# Minibinder variants against a polyketide cyclase family protein

The target is a Pseudomonadota protein annotated as polyketide cyclase / dehydrase and lipid transport.

Target sequence: MFKWTHSEEINTEASAEQVWAMWEDAATWPCWDHELEWVELLGAFKTGTLGQMKPKKGPKVIFTLDKVIKDVCFSNYAKLPFTRMTFDHEYISSKKSGSSNNKIRHTVTMFGILSPLFGMIIGSKIRLHLRDAMIEMNRRALTENKTIP

Starting binder sequence: DEYDKELKESQLGGAVNYAFKDFAQAVAEGKMTVETSPEDPDRIVVTNHESGVKVQVPRLVLIKTVEALLRQAEAEGNKEFAEAFRKLLEKLKQ

Folding the sequences together gives this model.
């Protein structure tokens, strides 16, 4: 009961490398996540790197990158009151007979004593906006990335 | 003191600040309620009446969090947020 989670999954024709290019260029996140004004990483895109993001509404937020595996996944997390909020990003390859069924999955998880309350009071906003940001990111991955090979 | 250390290291701005202001207003309007748990006087039951969802959290943890948000709103001169948090605290401390 100290966990809240929500996940969205979309099909994608973008390659893992095209999606990775969108994820690793944190300064461009506001281009597809319209709740953000700017984002700045304080180092390379790797586990342990700190970043700052400024939402259009409210003060800047500090986050830390975690579980960074190139072309596969990454996480970032922030510390809320008595609750750790983690945002996981995954590229899921599926090569079954006769078709490619690749997916992008973004998952928000809150762990901690106040996570049930944060789920109640923040969760609806996350559910409202998460999928739309993913769809726009995917659209940009297909149209803006020139370097594949 | 232990709670204060945790809150100092956590982020009280942005989504948290606005989410708690909306929460406080929902409680003031009766769209959500905060009540002492019948099973444990040290826990608060929060009910969202639109969804029917209920959650429980420790009273002291919630109070300390709202107190930190109130102090921030007062320091920033944000009278609307401060008033909302004061009213929420009154209900939590009953």
């Amino acid at each position: 009961m100290f966990k809240w989670t929500h996940s969205e999954e979309i099909n994608t024709e973008a390659s893992a490398e095209q999606v990775w290019a969108m994820w690793e260029d944190a300064a461009t996140w506001p281009c597809w996540d319209h709740e953000l004004e700017w984002v700045e990483l304080l180092g390379a895109f790797k586990t342990g790197t700190l970043g700052q993001m400024k939402p259009k509404k409210g003060p800047k937020v500090i986050f830390t990158l975690d579980k960074v595996i190139k072309d596969v996944c990454f996480s970032n997390y922030a510390k809320l009151p008595f609750t750790r909020m983690t945002f996981d990003h995954e590229y899921i390859s599926s090569k079954k007979s006769g078709s490619s069924n690749n997916k992008i999955r973004h998952t928000v998880t809150m762990f901690g004593i106040l996570s049930p309350l944060f789920g109640m009071i923040i969760g609806s906003k996350i559910r409202l906006h998460l999928r739309d940001a993913m769809i726009e990111m995917n659209r940009r991955a297909l149209t803006e990335n020139k370097t594949i090979p | 003191d232990e709670y204060d250390k945790e809150l100092k290291e956590s982020q009280l701005g942005g989504a948290v600040n606005y989410a708690f202001k909306d929460f406080a207003q929902a409680v003031a309007e009766g769209k959500m309620t905060v009540e002492t748990s019948p099973e444990d006087p040290d826990r608060i039951v929060v009910t969202n009446h639109e969804s029917g969802v209920k959650v429980q959290v420790p009273r002291l943890v919630l109070i300390k969090t709202v107190e930190a948000l109130l102090r921030q709103a007062e320091a920033e001169g944000n009278k609307e947020f401060a008033e909302a948090f004061r009213k929420l605290l009154e209900k939590l401390k009953q």

All structures and binding effects described here are computed predictions, not measurements.

## 1. Q11->R

The Q11->R change is predicted to make little difference. Binder Q11 touches target V61 and I62 and hydrogen-bonds to the I62 backbone. Arginine keeps the I62 contact and a backbone-to-backbone bond with target K79, but gives up V61 and the I62 bond at no apparent cost. The starting design remains the baseline.

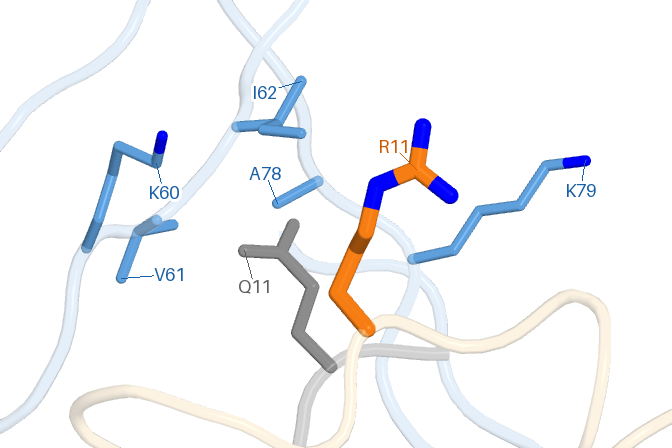
Q11->R near target V61, I62 and K79, with the old side chain gray, the new one orange and target residues blue. These views use one predicted model apiece and draw its polar contacts as dashes; the description keeps to bonds found in a majority of the models.

## 2. F20->W

Bearing F20->W, the binder is expected to bind about as strongly as before. Binder F20, in helix 2, lies against the hydrophobic target residues L117, F118 and I121. Tryptophan also reaches target L114, but the salt bridge from binder E6 to target K79 disappears, possibly offsetting that gain. The baseline keeps F20.

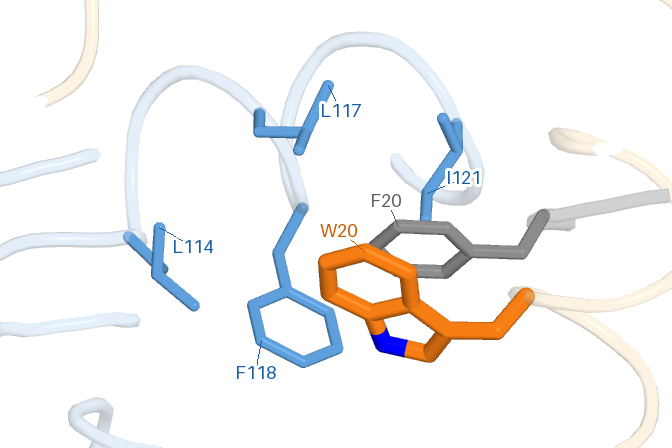
F20->W beside target L114, L117, F118 and I121.

## 3. M32->W

The M32->W variant is classed as neutral for predicted affinity. In binder strand 1, methionine touches target M120, and the larger tryptophan extends to I121. Meanwhile, binder Q11, L12 and A19 lose contacts with target V61, P81 and I121, respectively. The change is not kept.

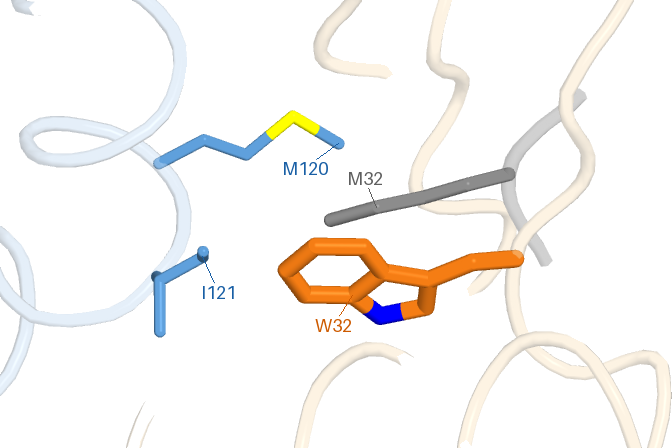
M32->W beside target M120 and I121.

## 4. Q11->N

With Q11->N, affinity for the target is predicted to increase. This binder loop residue no longer rests against target I62, but keeps its V61 contact and existing hydrogen bonds, and adds a side-chain bond to the target K79 backbone. The shorter amide seems better placed to pair with these backbone groups. This variant becomes the baseline.

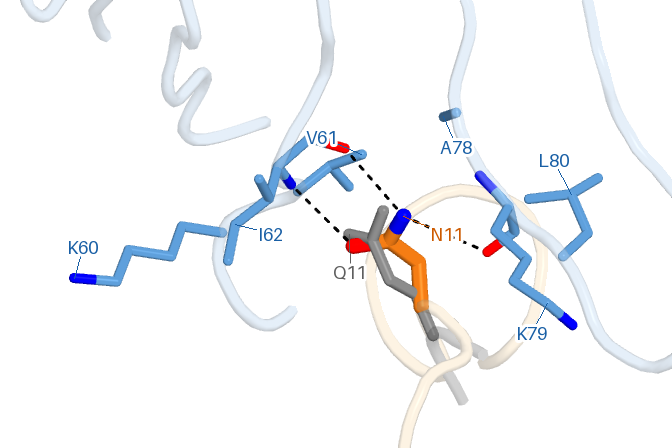
Q11->N among target V61, I62, A78 and K79.

## 5. F23->L, A28->G, T65->L

Together, F23->L, A28->G and T65->L seem to help predicted binding. Binder L23 only grazes target L117 and I121, where phenylalanine sits firmly, and position 28 has no consistent contact before or after. In helix 3, binder L65 keeps target P81 but loses L114. Binder N11 gains contact with target I62 and A78 while losing its I62 hydrogen bond. These mixed shifts do not explain the gain or single out a change. All three enter the baseline.

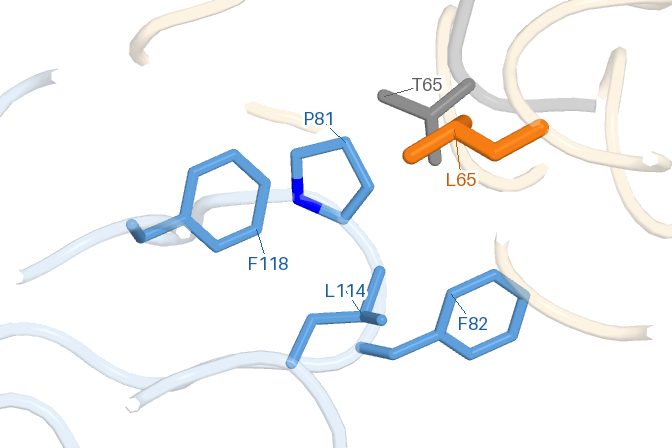
T65->L near target P81, F82, L114 and F118.

## 6. Y3->N, E9->K, S10->D

Bearing Y3->N, E9->K and S10->D, the binder is predicted to bind less strongly. Binder Y3 contacts target F82, E9 brushes target K79, and S10 meets target L80 and P81. None of the replacements holds a contact, and binder E6 also loses target F82. Uncovering this hydrophobic patch may explain the decline, though the changes cannot be separated. The baseline stands.

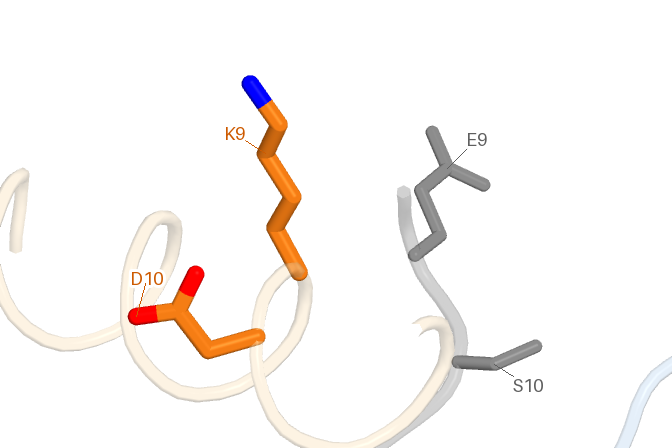
S10->D and E9->K, with the old binder overlaid on the new pose.

## 7. A15->P

The A15->P variant is classed as enhancing predicted affinity. Binder A15 only skims target P59, whereas proline nestles against target V61 and I122. Binder L7 also regains target P81 and F82. Proline is often well tolerated near the start of a helix, as here in helix 2, and its ring probably adds useful nonpolar surface. P15 joins the baseline.

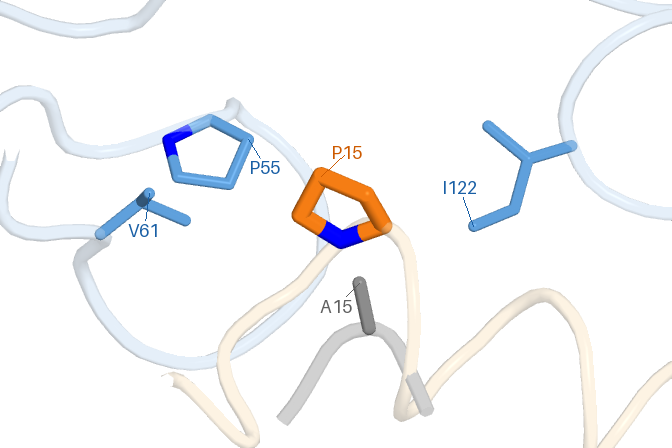
A15->P near target P55, V61 and I122.

## 8. N17->P, Y18->I, T33->S

With N17->P, Y18->I and T33->S, affinity is expected to decrease. Binder position 17 retains target P59, and position 33 has no lasting contact either way. Isoleucine at 18 loses the tyrosine's contacts with target K57 and G58, and binder P15 leaves target V61. Those losses are a plausible cause, but this variant isolates no single change. None is kept.

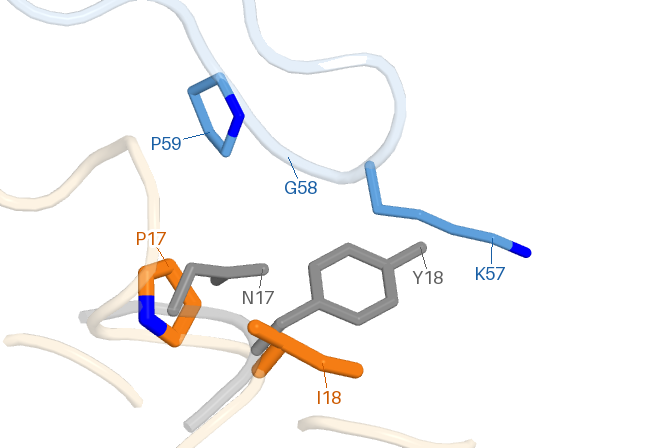
Y18->I and N17->P beside target K57, G58 and P59.

## 9. L7->Y, E9->F, P15->I

The L7->Y, E9->F and P15->I changes are predicted to hurt badly. Binder Y7 loses the leucine's hold on target P81 and F82, F9 finds no stable partner, and I15 keeps target I122 but not V61. The salt bridge from binder E6 to target K79 also breaks. The bulkier residues may collectively unseat helix 1. The baseline is unchanged.

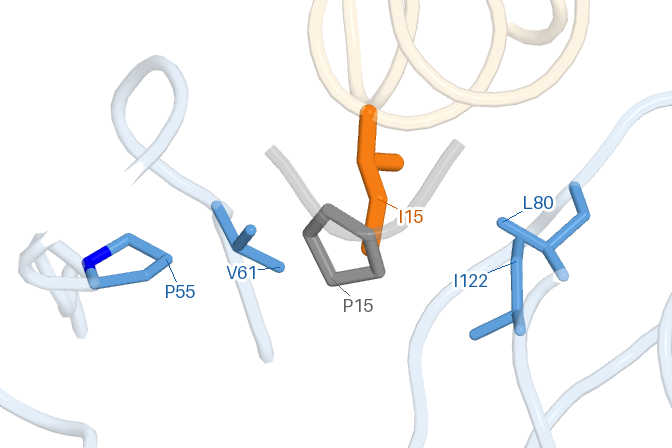
P15->I near target P55, V61, L80 and I122.

## 10. E6->V, G13->Y, Y18->S

Bearing E6->V, G13->Y and Y18->S, the binder is modelled as binding far less strongly. Binder V6 touches target P81 and F82 but cannot reproduce glutamate's K79 salt bridge or F82 backbone bond. Binder Y13 loses glycine's light contact with target P59 through V61, and S18 exchanges target K57 and G58 for a glancing touch on P59. Binder G14 also loses its backbone bond to target P59. Any of these losses could contribute, and the changes are dropped.

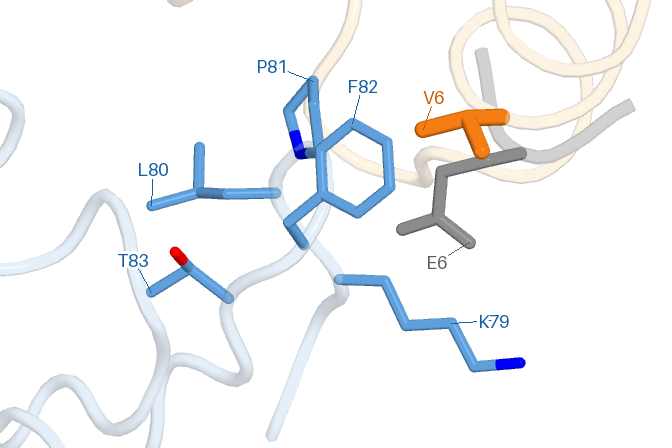
E6->V near target K79, P81 and F82.

## 11. L65->F

The L65->F variant is classed as sharply reducing predicted affinity. In the baseline, binder L65 contacts target P81 and F118. Phenylalanine keeps both and adds L114, while binder P15 loses target V61. The contacts do not explain so large a drop, though the rigid ring may fit poorly here. L65 stays.

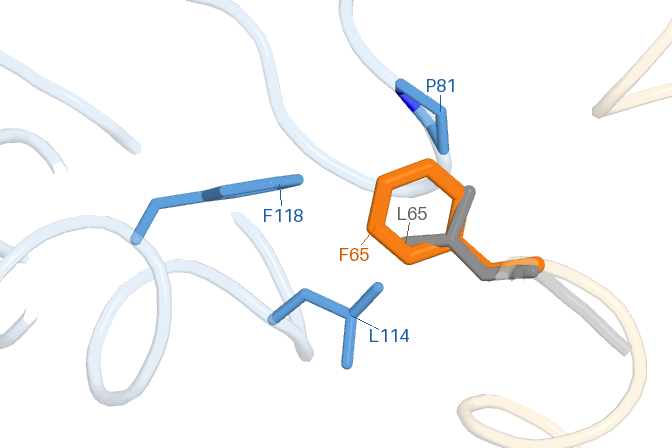
L65->F among target P81, L114 and F118.

## 12. Y18->I

With Y18->I alone, predicted affinity decreases. Isoleucine still reaches target K57 but not G58, while binder P15 and L62 lose target V61 and L117, respectively. A flat ring probably lies along this target loop better than a branched side chain does. The baseline retains Y18.

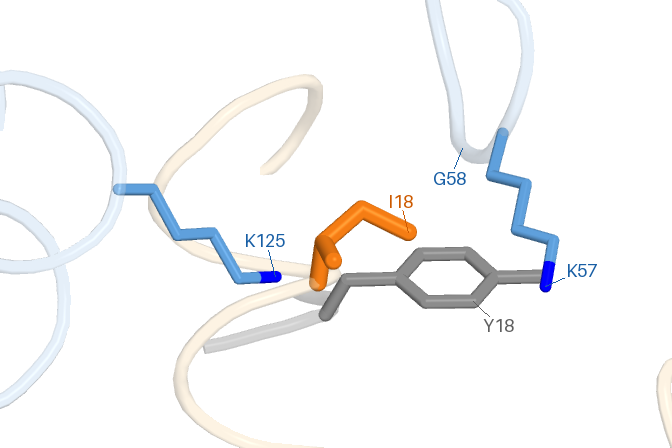
Y18->I near target K57, G58 and K125.

## 13. N17->F

The N17->F change seems to hurt predicted binding. Both residues touch target P59 from binder helix 2, and no other contact changes, so the contacts offer no explanation. The larger hydrophobic side chain finds no new partner, and N17 stays.

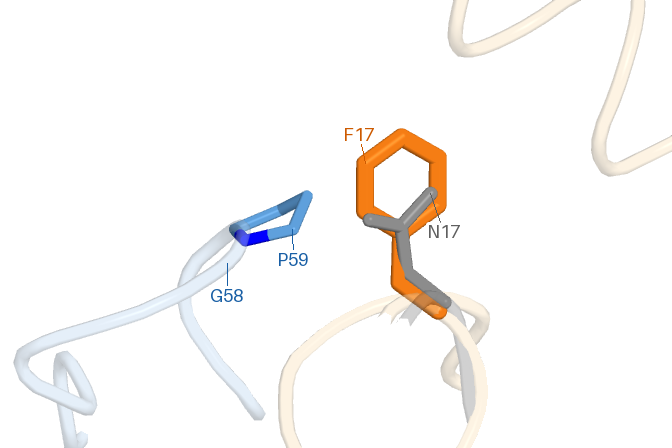
N17->F beside target G58 and P59.

## 14. L7->I, E9->L, Y18->W

Bearing L7->I, E9->L and Y18->W, the binder is expected to bind much more weakly. Binder I7 keeps target F82 but loses P81, L9 loses a faint contact with target K79, and W18 preserves target K57 and G58. Binder S10 leaves target L80, and binder N11 loses target V61 and its bond to I62. Disturbance of this binder loop may underlie the drop. The baseline stands.

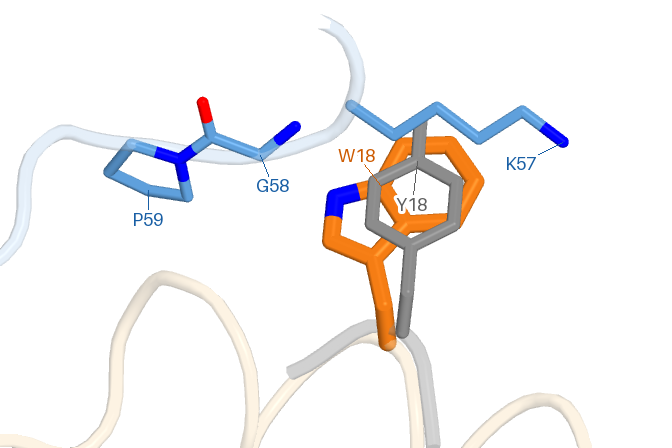
Y18->W beside target K57, G58 and P59.

## 15. N17->P

The N17->P variant is classed as roughly neutral for predicted affinity. Proline, like asparagine, touches target P59. Binder A19 gains target I122, while binder P15 and L65 lose target V61 and F118, respectively. Together with variant 12, this points to Y18->I as the likelier liability in variant 8. The baseline keeps N17.

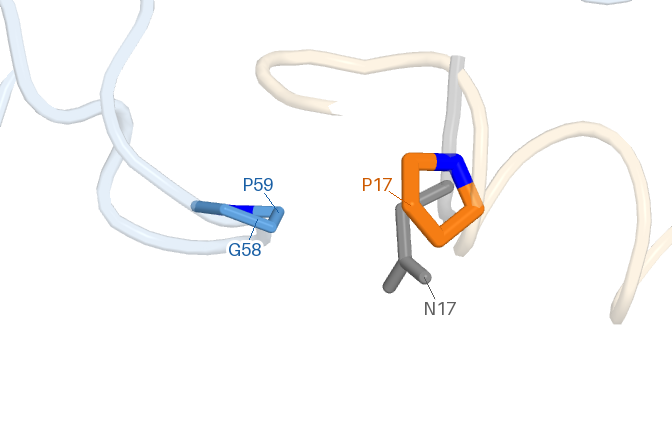
N17->P beside target G58 and P59.

## 16. L7->V, V16->F, A19->V

With L7->V, V16->F and A19->V, affinity is predicted to fall. Binder V7 loses target P81 and F82, and F16 loses target L80 and F118. Binder V19 adds target F118 and I122 to its I121 contact, but binder G14 and N17 release target P59. The combined size changes may shift how helix 2 sits. None is carried forward.

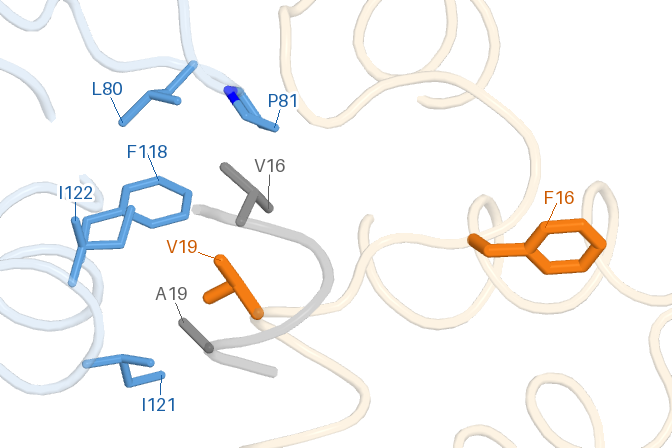
A19->V and V16->F near target L80, F118, I121 and I122.

## 17. E6->Y

The E6->Y change is predicted to hurt severely. Tyrosine in binder helix 1 rests against target K79 and F82, but lacks glutamate's salt bridge and backbone hydrogen bond. A new salt bridge from binder E9 to target K79 does not rescue the variant, suggesting that the placement of the polar contacts matters. E6 stays.

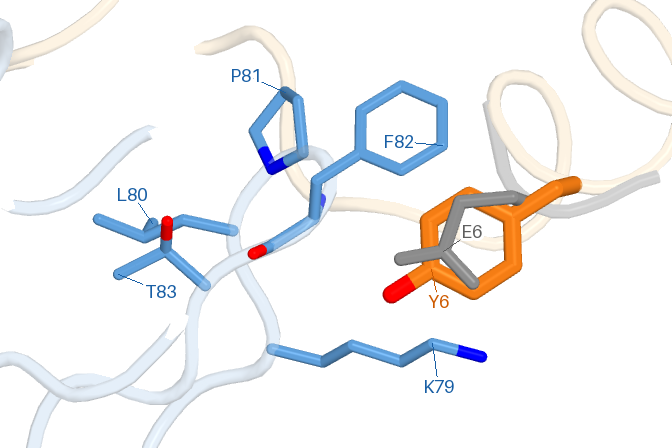
E6->Y near target K79, P81, F82 and T83.

## The best design and what the predictions favor

The best design is variant 7, which carries Q11->N, A15->P, F23->L, A28->G and T65->L. Its predicted binding is far better than the starting design's, and its interface is modelled with confidence.

Final binder sequence: DEYDKELKESNLGGPVNYAFKDLAQAVGEGKMTVETSPEDPDRIVVTNHESGVKVQVPRLVLIKLVEALLRQAEAEGNKEFAEAFRKLLEKLKQ

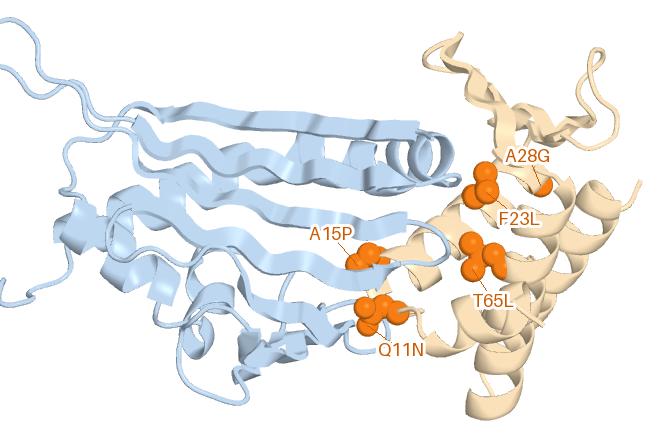
The final complex, with the target pale blue, the binder pale orange and side chains that differ from the start as orange spheres.

The predictions favor well-placed polar groups beside a broad hydrophobic surface. Glutamate at binder position 6 pairs with target K79 and the F82 backbone, and asparagine at 11 bonds to the target backbone at I62 and K79. In binder helix 2, they favor proline at 15 against target V61 and I122, a compact residue at 17, and tyrosine at 18 along target K57 and G58. Binder D22 forms a salt bridge with target K125, though no variant tests it.

Binder Y3, L7, V16, F20 and L65 cover the nonpolar target surface around P81, F82 and F118, while the binder strands cover target L117 and M120. Extra bulk brings no predicted benefit: tryptophan at binder 20 or 32 is neutral, and phenylalanine is harmful at 17 and much more so at 65. The predictions also argue against replacing binder E6 with an uncharged hydrophobic residue, putting isoleucine at 18, or combining changes that pull helix 1 and its following loop away from target K79 through F82.